Researcher: The target is a bacterial HTH hxlR-type domain-containing protein, and the binder is a nanobody, numbered sequentially along its chain.

Target sequence: MRDIFTMTGDRWSMPVIRALDEGPVRFTALMQAVEGISHRMLTRTLRSLQRDGLVGRTSYPESPPRVEYELTELGQTLSEPVRAFIAWTQLHQAEIEESRQQFDGVR

Starting nanobody: QVQLVESGGGLVQTGGSLRLSCAASGRTSSLYSMGWFRQAPGKEREFVSSISLRYGLTFYANSVKGRFTISRDNAKNTVYLQMNSLKAEDTAVYYCAASTSDLSSYWNQGRYDYWGQGTQVTVSS

Every structure and every binding change discussed here comes from a structure prediction model's view of the interface; nothing has been measured in the lab.

The first design is Y32F/F59W/D102S, with one swap in each CDR. How does it compare with the start?

Modeller: It is predicted to bind about as well as the start, so the starting design stays the best design so far. In CDR1, Y32 lies against the target's E73, and F32 does the same. In CDR2, F59 only grazes target Q76, while W59 grazes E73 instead. In CDR3, D102 touches target T72 and pairs backbone to backbone with E73; S102 keeps the pairing but loses T72. Contacts from S105 to P24 and from W107 to G23 also disappear. Perhaps the retained contacts offset these losses, but three swaps together can't show which matters.

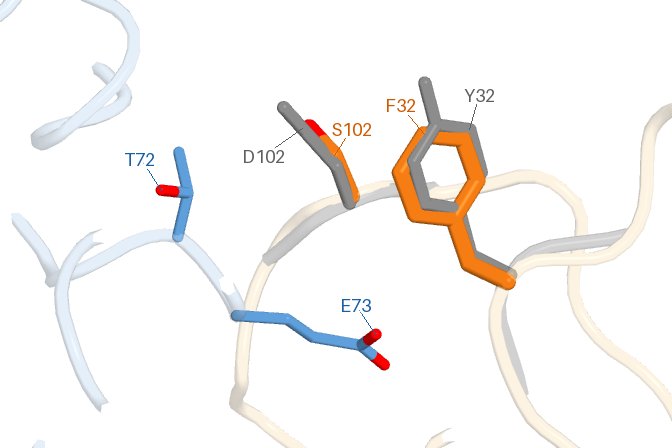
Y32F and D102S in close-up, with the old side chains in gray, the new ones in orange and target residues T72 and E73 in blue. These views use one predicted model apiece and draw its polar contacts as dashes; some don't hold up in repeat predictions, and the text doesn't count them.

Researcher: What about D102N alone, in CDR3?

Modeller: D102N is predicted to improve binding, and it becomes the best design so far. The contacts don't show why: N102 still touches T72 and keeps the backbone pairing with E73, while S105 loses its contact with P24. One plausible reason is charge. Asparagine is close to aspartate in size but neutral, which should suit a surface carrying the acidic residues E70 and E73. D102S is neutral too, but it gave up the T72 contact and came with other swaps.

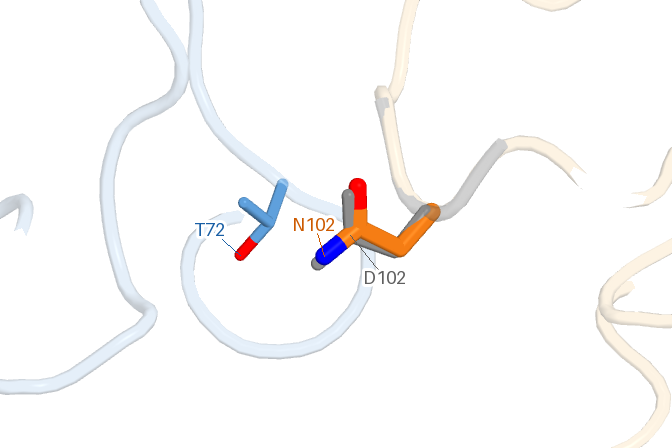
D102N in close-up, with target residue T72.

Researcher: With N102 in place, what does S33R do in CDR1?

Modeller: The modelled interaction is essentially unchanged, so S33R isn't carried forward. S33 only brushes target E73, whereas R33 forms a salt bridge with it. Opposite charges make that contact sensible, but the contacts don't explain why it brings no overall gain.

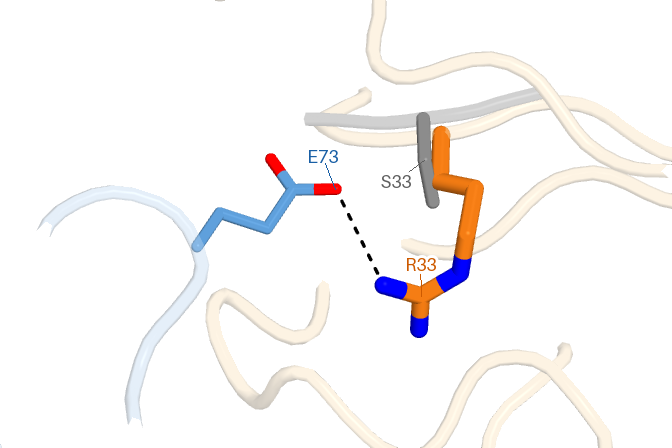
S33R in close-up, with target residue E73.

Researcher: Next to it is Y32. What if it becomes glutamate, Y32E?

Modeller: Y32E is expected to hurt binding badly, and the best design so far stands. Y32 rests its aromatic ring against E73; with E32 the model no longer finds a dependable placement for the binder. The likely reason is that a second negative charge facing E73 is repelled, and the ring is gone as well.

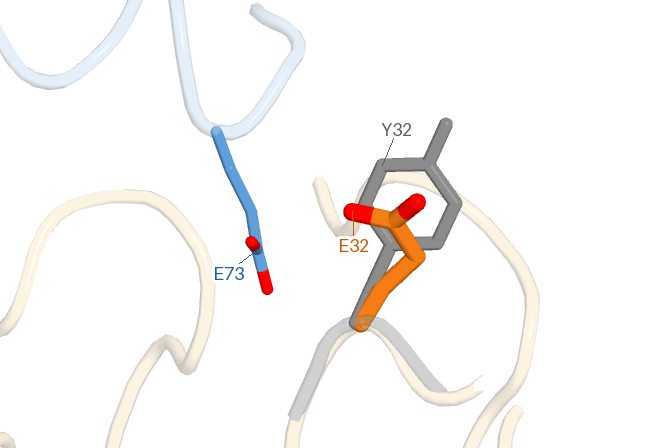
Y32E laid onto the earlier design's pose, with target residue E73.

Researcher: And Y32N/S33R/T58I, which changes two CDR1 positions and one in CDR2?

Modeller: No real change is predicted, so the best design so far is kept. N32 merely skims E73, where Y32 had a fuller contact. R33 now lies against E73 and forms a salt bridge with it. Position 58 has no steady target contact as either threonine or isoleucine. R33 may be making up for the weaker contact at 32, though this combination can't prove it.

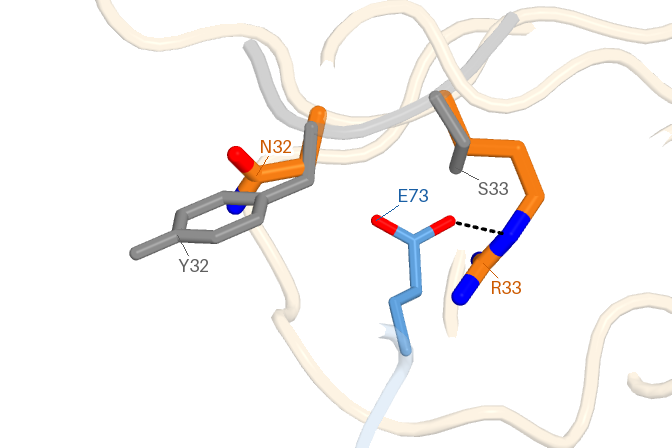
Y32N and S33R in close-up, with target residue E73.

Researcher: How does L57Y/N102F/R111K fare, with one swap in CDR2 and two in CDR3?

Modeller: It is much less likely to bind, by the model, and is dropped. Before the swaps, L57 covers target Q76, N102 touches T72 and pairs with E73, and R111 forms a salt bridge with E70. Afterwards none of these contacts can be placed reliably. Two of the new side chains are bulky aromatics, which may not fit, but the blame can't be divided among the three.

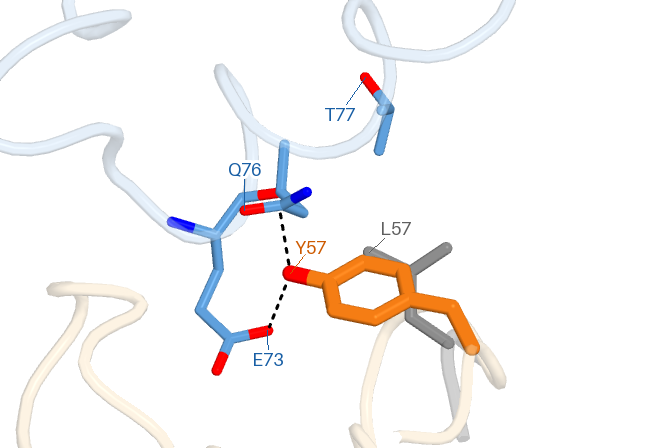
L57Y in close-up, with target residues E73, Q76 and T77.

Researcher: Back to CDR1: what does Y32T do by itself?

Modeller: Y32T is predicted to impair binding severely, so Y32 stays. T32 hardly reaches E73, whereas the tyrosine lies firmly against it. Threonine is probably too small to replace the ring. Y32N also had a weak contact here, but its design included R33, which reaches the same glutamate.

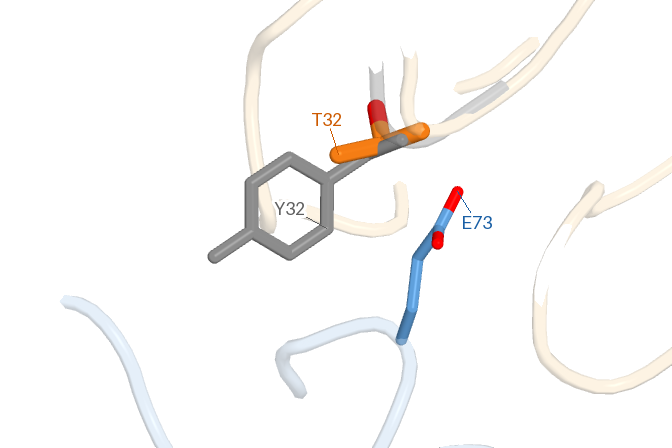
Y32T in close-up, with target residue E73.

Researcher: In CDR2, S52 is small and also faces E73. Does S52R help?

Modeller: The modelled interaction gets far weaker, and the swap is rejected. S52 hydrogen-bonds to E73, but with R52 the predicted complex loses its definition. Arginine's charge should suit a glutamate, so size is the likelier problem: a long side chain may not fit where serine does.

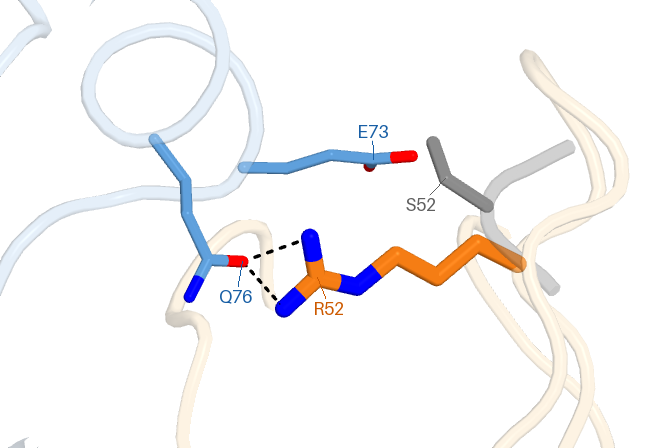
S52R in close-up, with target residues E73 and Q76.

Researcher: Then S52D, which is much closer to serine in size?

Modeller: That is also expected to hurt binding a great deal, leaving the best design so far as it was. The hydrogen bond from S52 to E73 is lost, and no trustworthy arrangement replaces it. Here charge is the natural suspect, since D52 would set one acid against another.

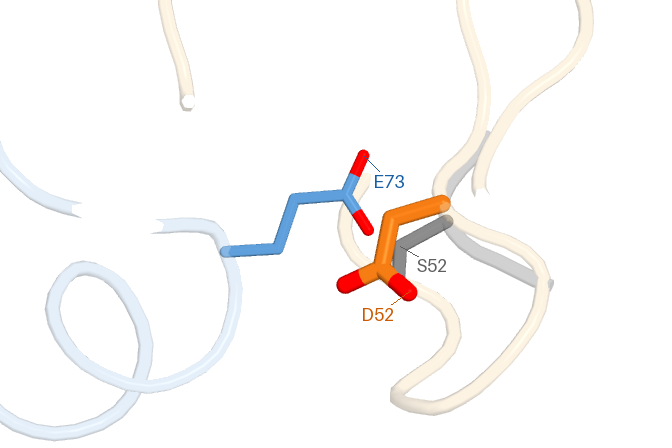
S52D in close-up, with target residue E73.

Researcher: What about S33G/Y55F/S105R, one swap in each CDR?

Modeller: Binding is predicted to be much poorer, so none of the three is kept. Y55 in CDR2 spans target E73, L74 and T77, and S105 in CDR3 hydrogen-bonds to E70 through both its backbone and its side chain. S33 makes only a marginal contact with E73. None of this survives with confidence. S105R exchanges a small hydroxyl for a long charged chain, which could be disruptive, but the design doesn't isolate it.

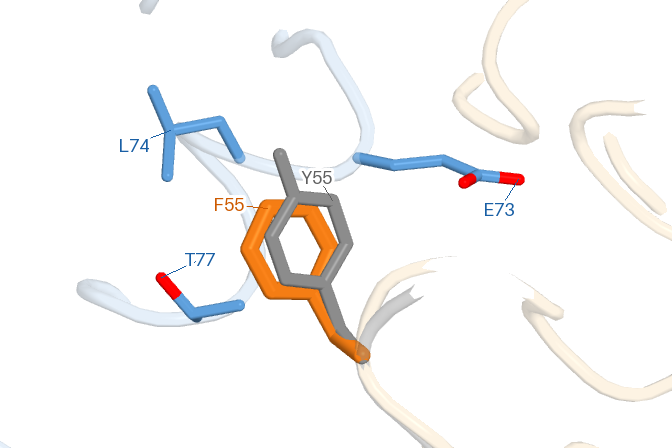
Y55F laid onto the earlier design's pose, with target residues E73, L74 and T77.

Researcher: Does S105A tell us more about that serine?

Modeller: Yes. S105A is predicted to weaken binding, plainly but less drastically, and S105 is retained. A105 keeps the backbone hydrogen bond to E70 and even gains contact with P24, but the side-chain hydrogen bond to E70 is gone. Since this is the only swap, the missing hydroxyl is the likely cause.

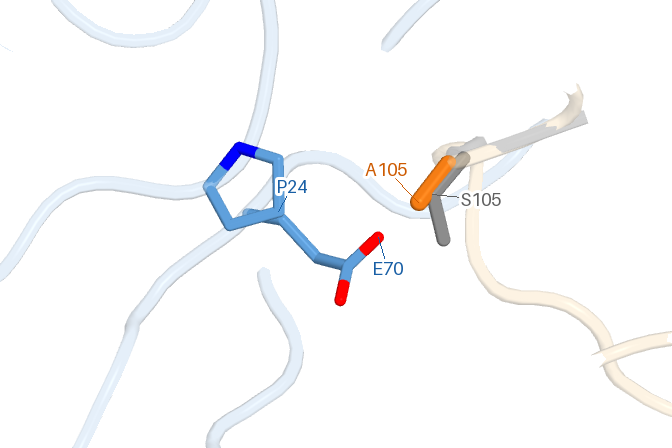
S105A in close-up, with target residues P24 and E70.

Researcher: And Y32F/Y55L/R111Q?

Modeller: This design is much less likely to bind, by the model, and the best design so far holds. Y32 and Y55 lose their modelled contacts along the E73, L74 and T77 stretch, and R111 loses its salt bridge with E70. Y55L removes an aromatic ring and R111Q removes a positive charge, so either could plausibly contribute. Y32F was tolerated in the first design, though alongside different swaps.

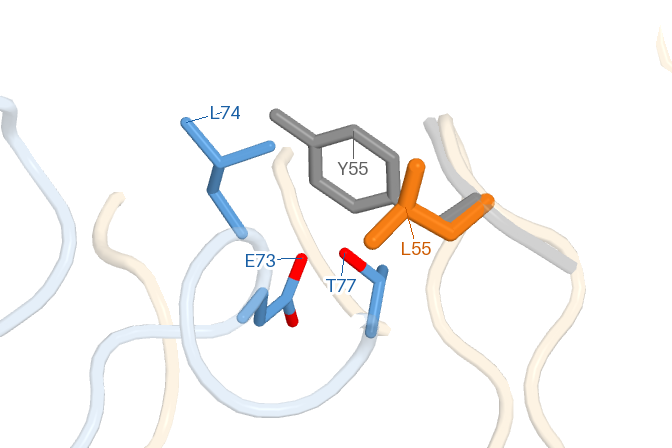
Y55L laid onto the earlier design's pose, with target residues E73, L74 and T77.

Researcher: S33R returns in S33R/T58I/N108I, now with a CDR3 swap. What happens?

Modeller: It is predicted to improve binding, and all three swaps join N102 in the new best design so far. R33 lies against E73 and forms a salt bridge with it. I58 still has no steady contact. In CDR3, N108 touches nothing steadily, while I108 lightly meets P24, and S105 regains its contact with P24. Greasy isoleucine beside proline is a reasonable match. S33R alone brought no gain, which hints at N108I, but the three swaps aren't separated here.

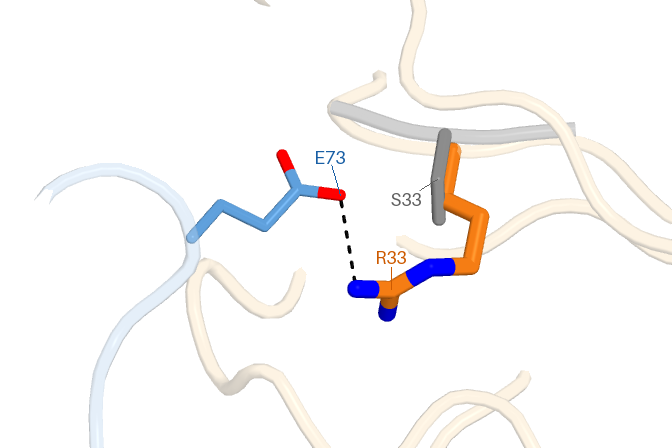
S33R in close-up, with target residue E73.

Researcher: On that new background, can S105T keep the hydroxyl and add some bulk?

Modeller: It keeps the hydroxyl, yet it is predicted to impair binding, so serine remains. T105 touches P24 and E70 and still hydrogen-bonds to E70 through its side chain, but its backbone hydrogen bond to E70 is lost. Nearby, L103 leaves target G56, and S104 loses its own backbone hydrogen bond to E70. The extra methyl group may be slightly too large for this part of the loop.

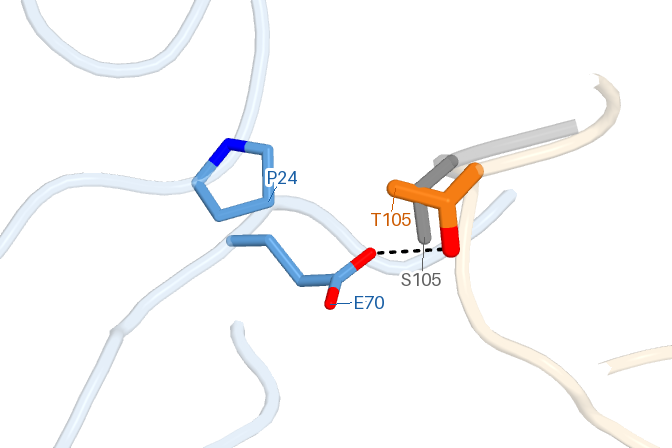
S105T in close-up, with target residues P24 and E70.

Researcher: What does Y55N/L103V/S104G do?

Modeller: The modelled interaction becomes far weaker, and the design is set aside. Y55 covers E73, L74 and T77; L103 touches G56 and E70; S104 hydrogen-bonds to E70 and L71 and lies against L71 and Q76. With the swaps, none of these contacts is predicted reliably. All three new side chains are smaller, so lost coverage is a fair guess, without singling one out.

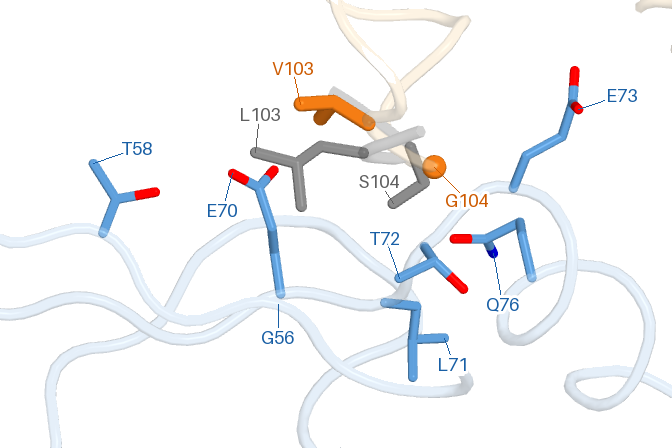
L103V and S104G in close-up, with target residues G56, T58, E70, L71, T72, E73 and Q76.

Researcher: And Y32N/W107Y/Q109E?

Modeller: It is expected to hurt binding greatly, so the best design so far is unchanged. N32 again only skims E73. W107 lies on target G23 and P24, whereas Y107 leaves them and hydrogen-bonds to the backbone of E22. Position 109 has no steady contact before or after. S104 gains a hydrogen bond to Q76 but loses its backbone one to E70, and N102 and L103 lose their contacts with T72 and G56. Losing the broad tryptophan surface may matter, but its share can't be isolated.

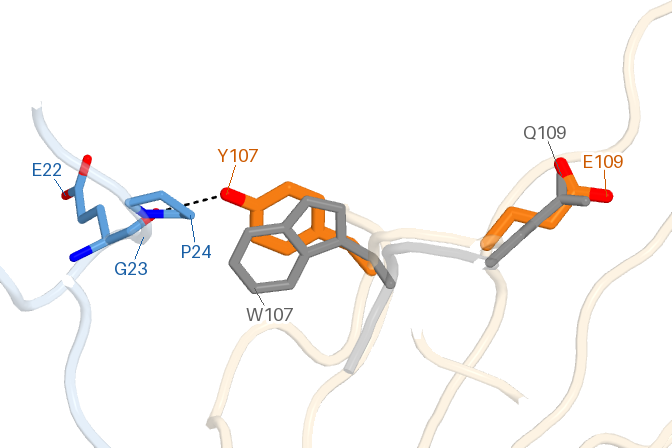
W107Y and Q109E in close-up, with target residues E22, G23 and P24.

Researcher: R111K keeps the positive charge in CDR3. Is that enough?

Modeller: Apparently not: R111K alone is predicted to impair binding severely, and R111 stays. K111 keeps the salt bridge with E70 but loses the hydrogen bond to target Y60. L103 gains contact with T72 and S104 gains a hydrogen bond to Q76, while S104's backbone hydrogen bond to E70 disappears. Arginine can form more hydrogen bonds than lysine, which probably helps it serve both E70 and Y60.

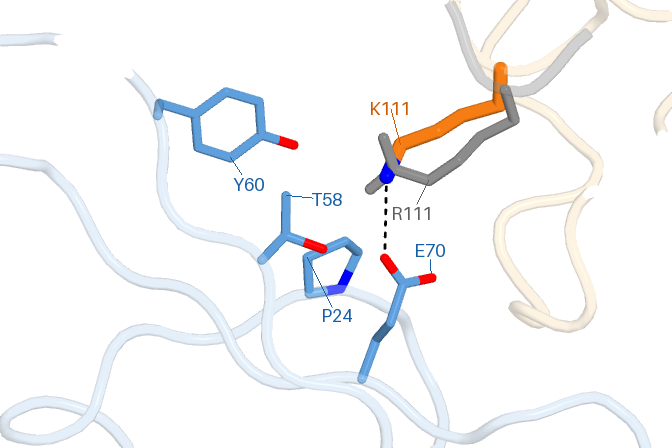
R111K in close-up, with target residues P24, T58, Y60 and E70.

Researcher: Which design comes out on top?

Modeller: The one carrying S33R/T58I/D102N/N108I. It is predicted to bind far better than the start, though its modelled interface is only moderately confident.

Final nanobody: QVQLVESGGGLVQTGGSLRLSCAASGRTSSLYRMGWFRQAPGKEREFVSSISLRYGLIFYANSVKGRFTISRDNAKNTVYLQMNSLKAEDTAVYYCAASTSNLSSYWIQGRYDYWGQGTQVTVSS

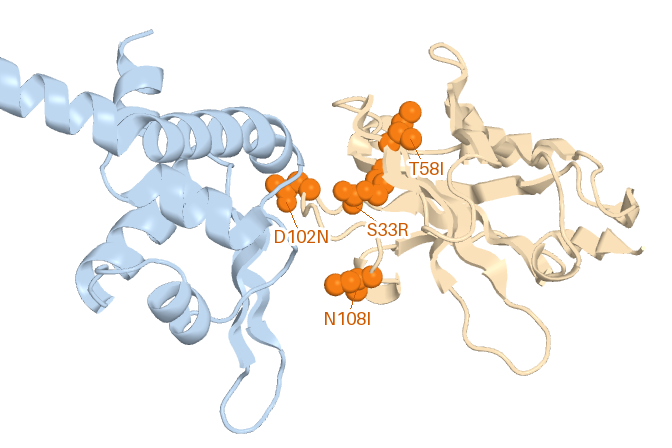
The whole final complex, with the target in pale blue, the binder in pale orange and the side chains that differ from the start as orange spheres.

Researcher: So what does this target want from a binder?

Modeller: The predictions favor a binder that answers two acidic residues, E70 and E73, without adding negative charge beside them. Around E73, they favor an aromatic side chain at 32 and a small, neutral, hydroxyl-bearing serine at 52. Threonine or glutamate at 32 fares badly, as does arginine or aspartate at 52. Arginine at 33 suits E73, but it brings no predicted gain alone.

Around E70, they favor serine at 105, because both losing its hydroxyl and adding a methyl group cost predicted binding. They also favor arginine at 111, where lysine's charge alone falls short. At 102, neutral asparagine is preferred to aspartate.

Other advice is less certain, because those swaps were only tried in groups. Y55 and L57 in CDR2, and L103, S104 and W107 in CDR3, all make contacts worth preserving, and the designs that changed them lost much of their predicted binding. Isoleucine at 108 looks promising beside P24, but its benefit isn't separated from that of its partners.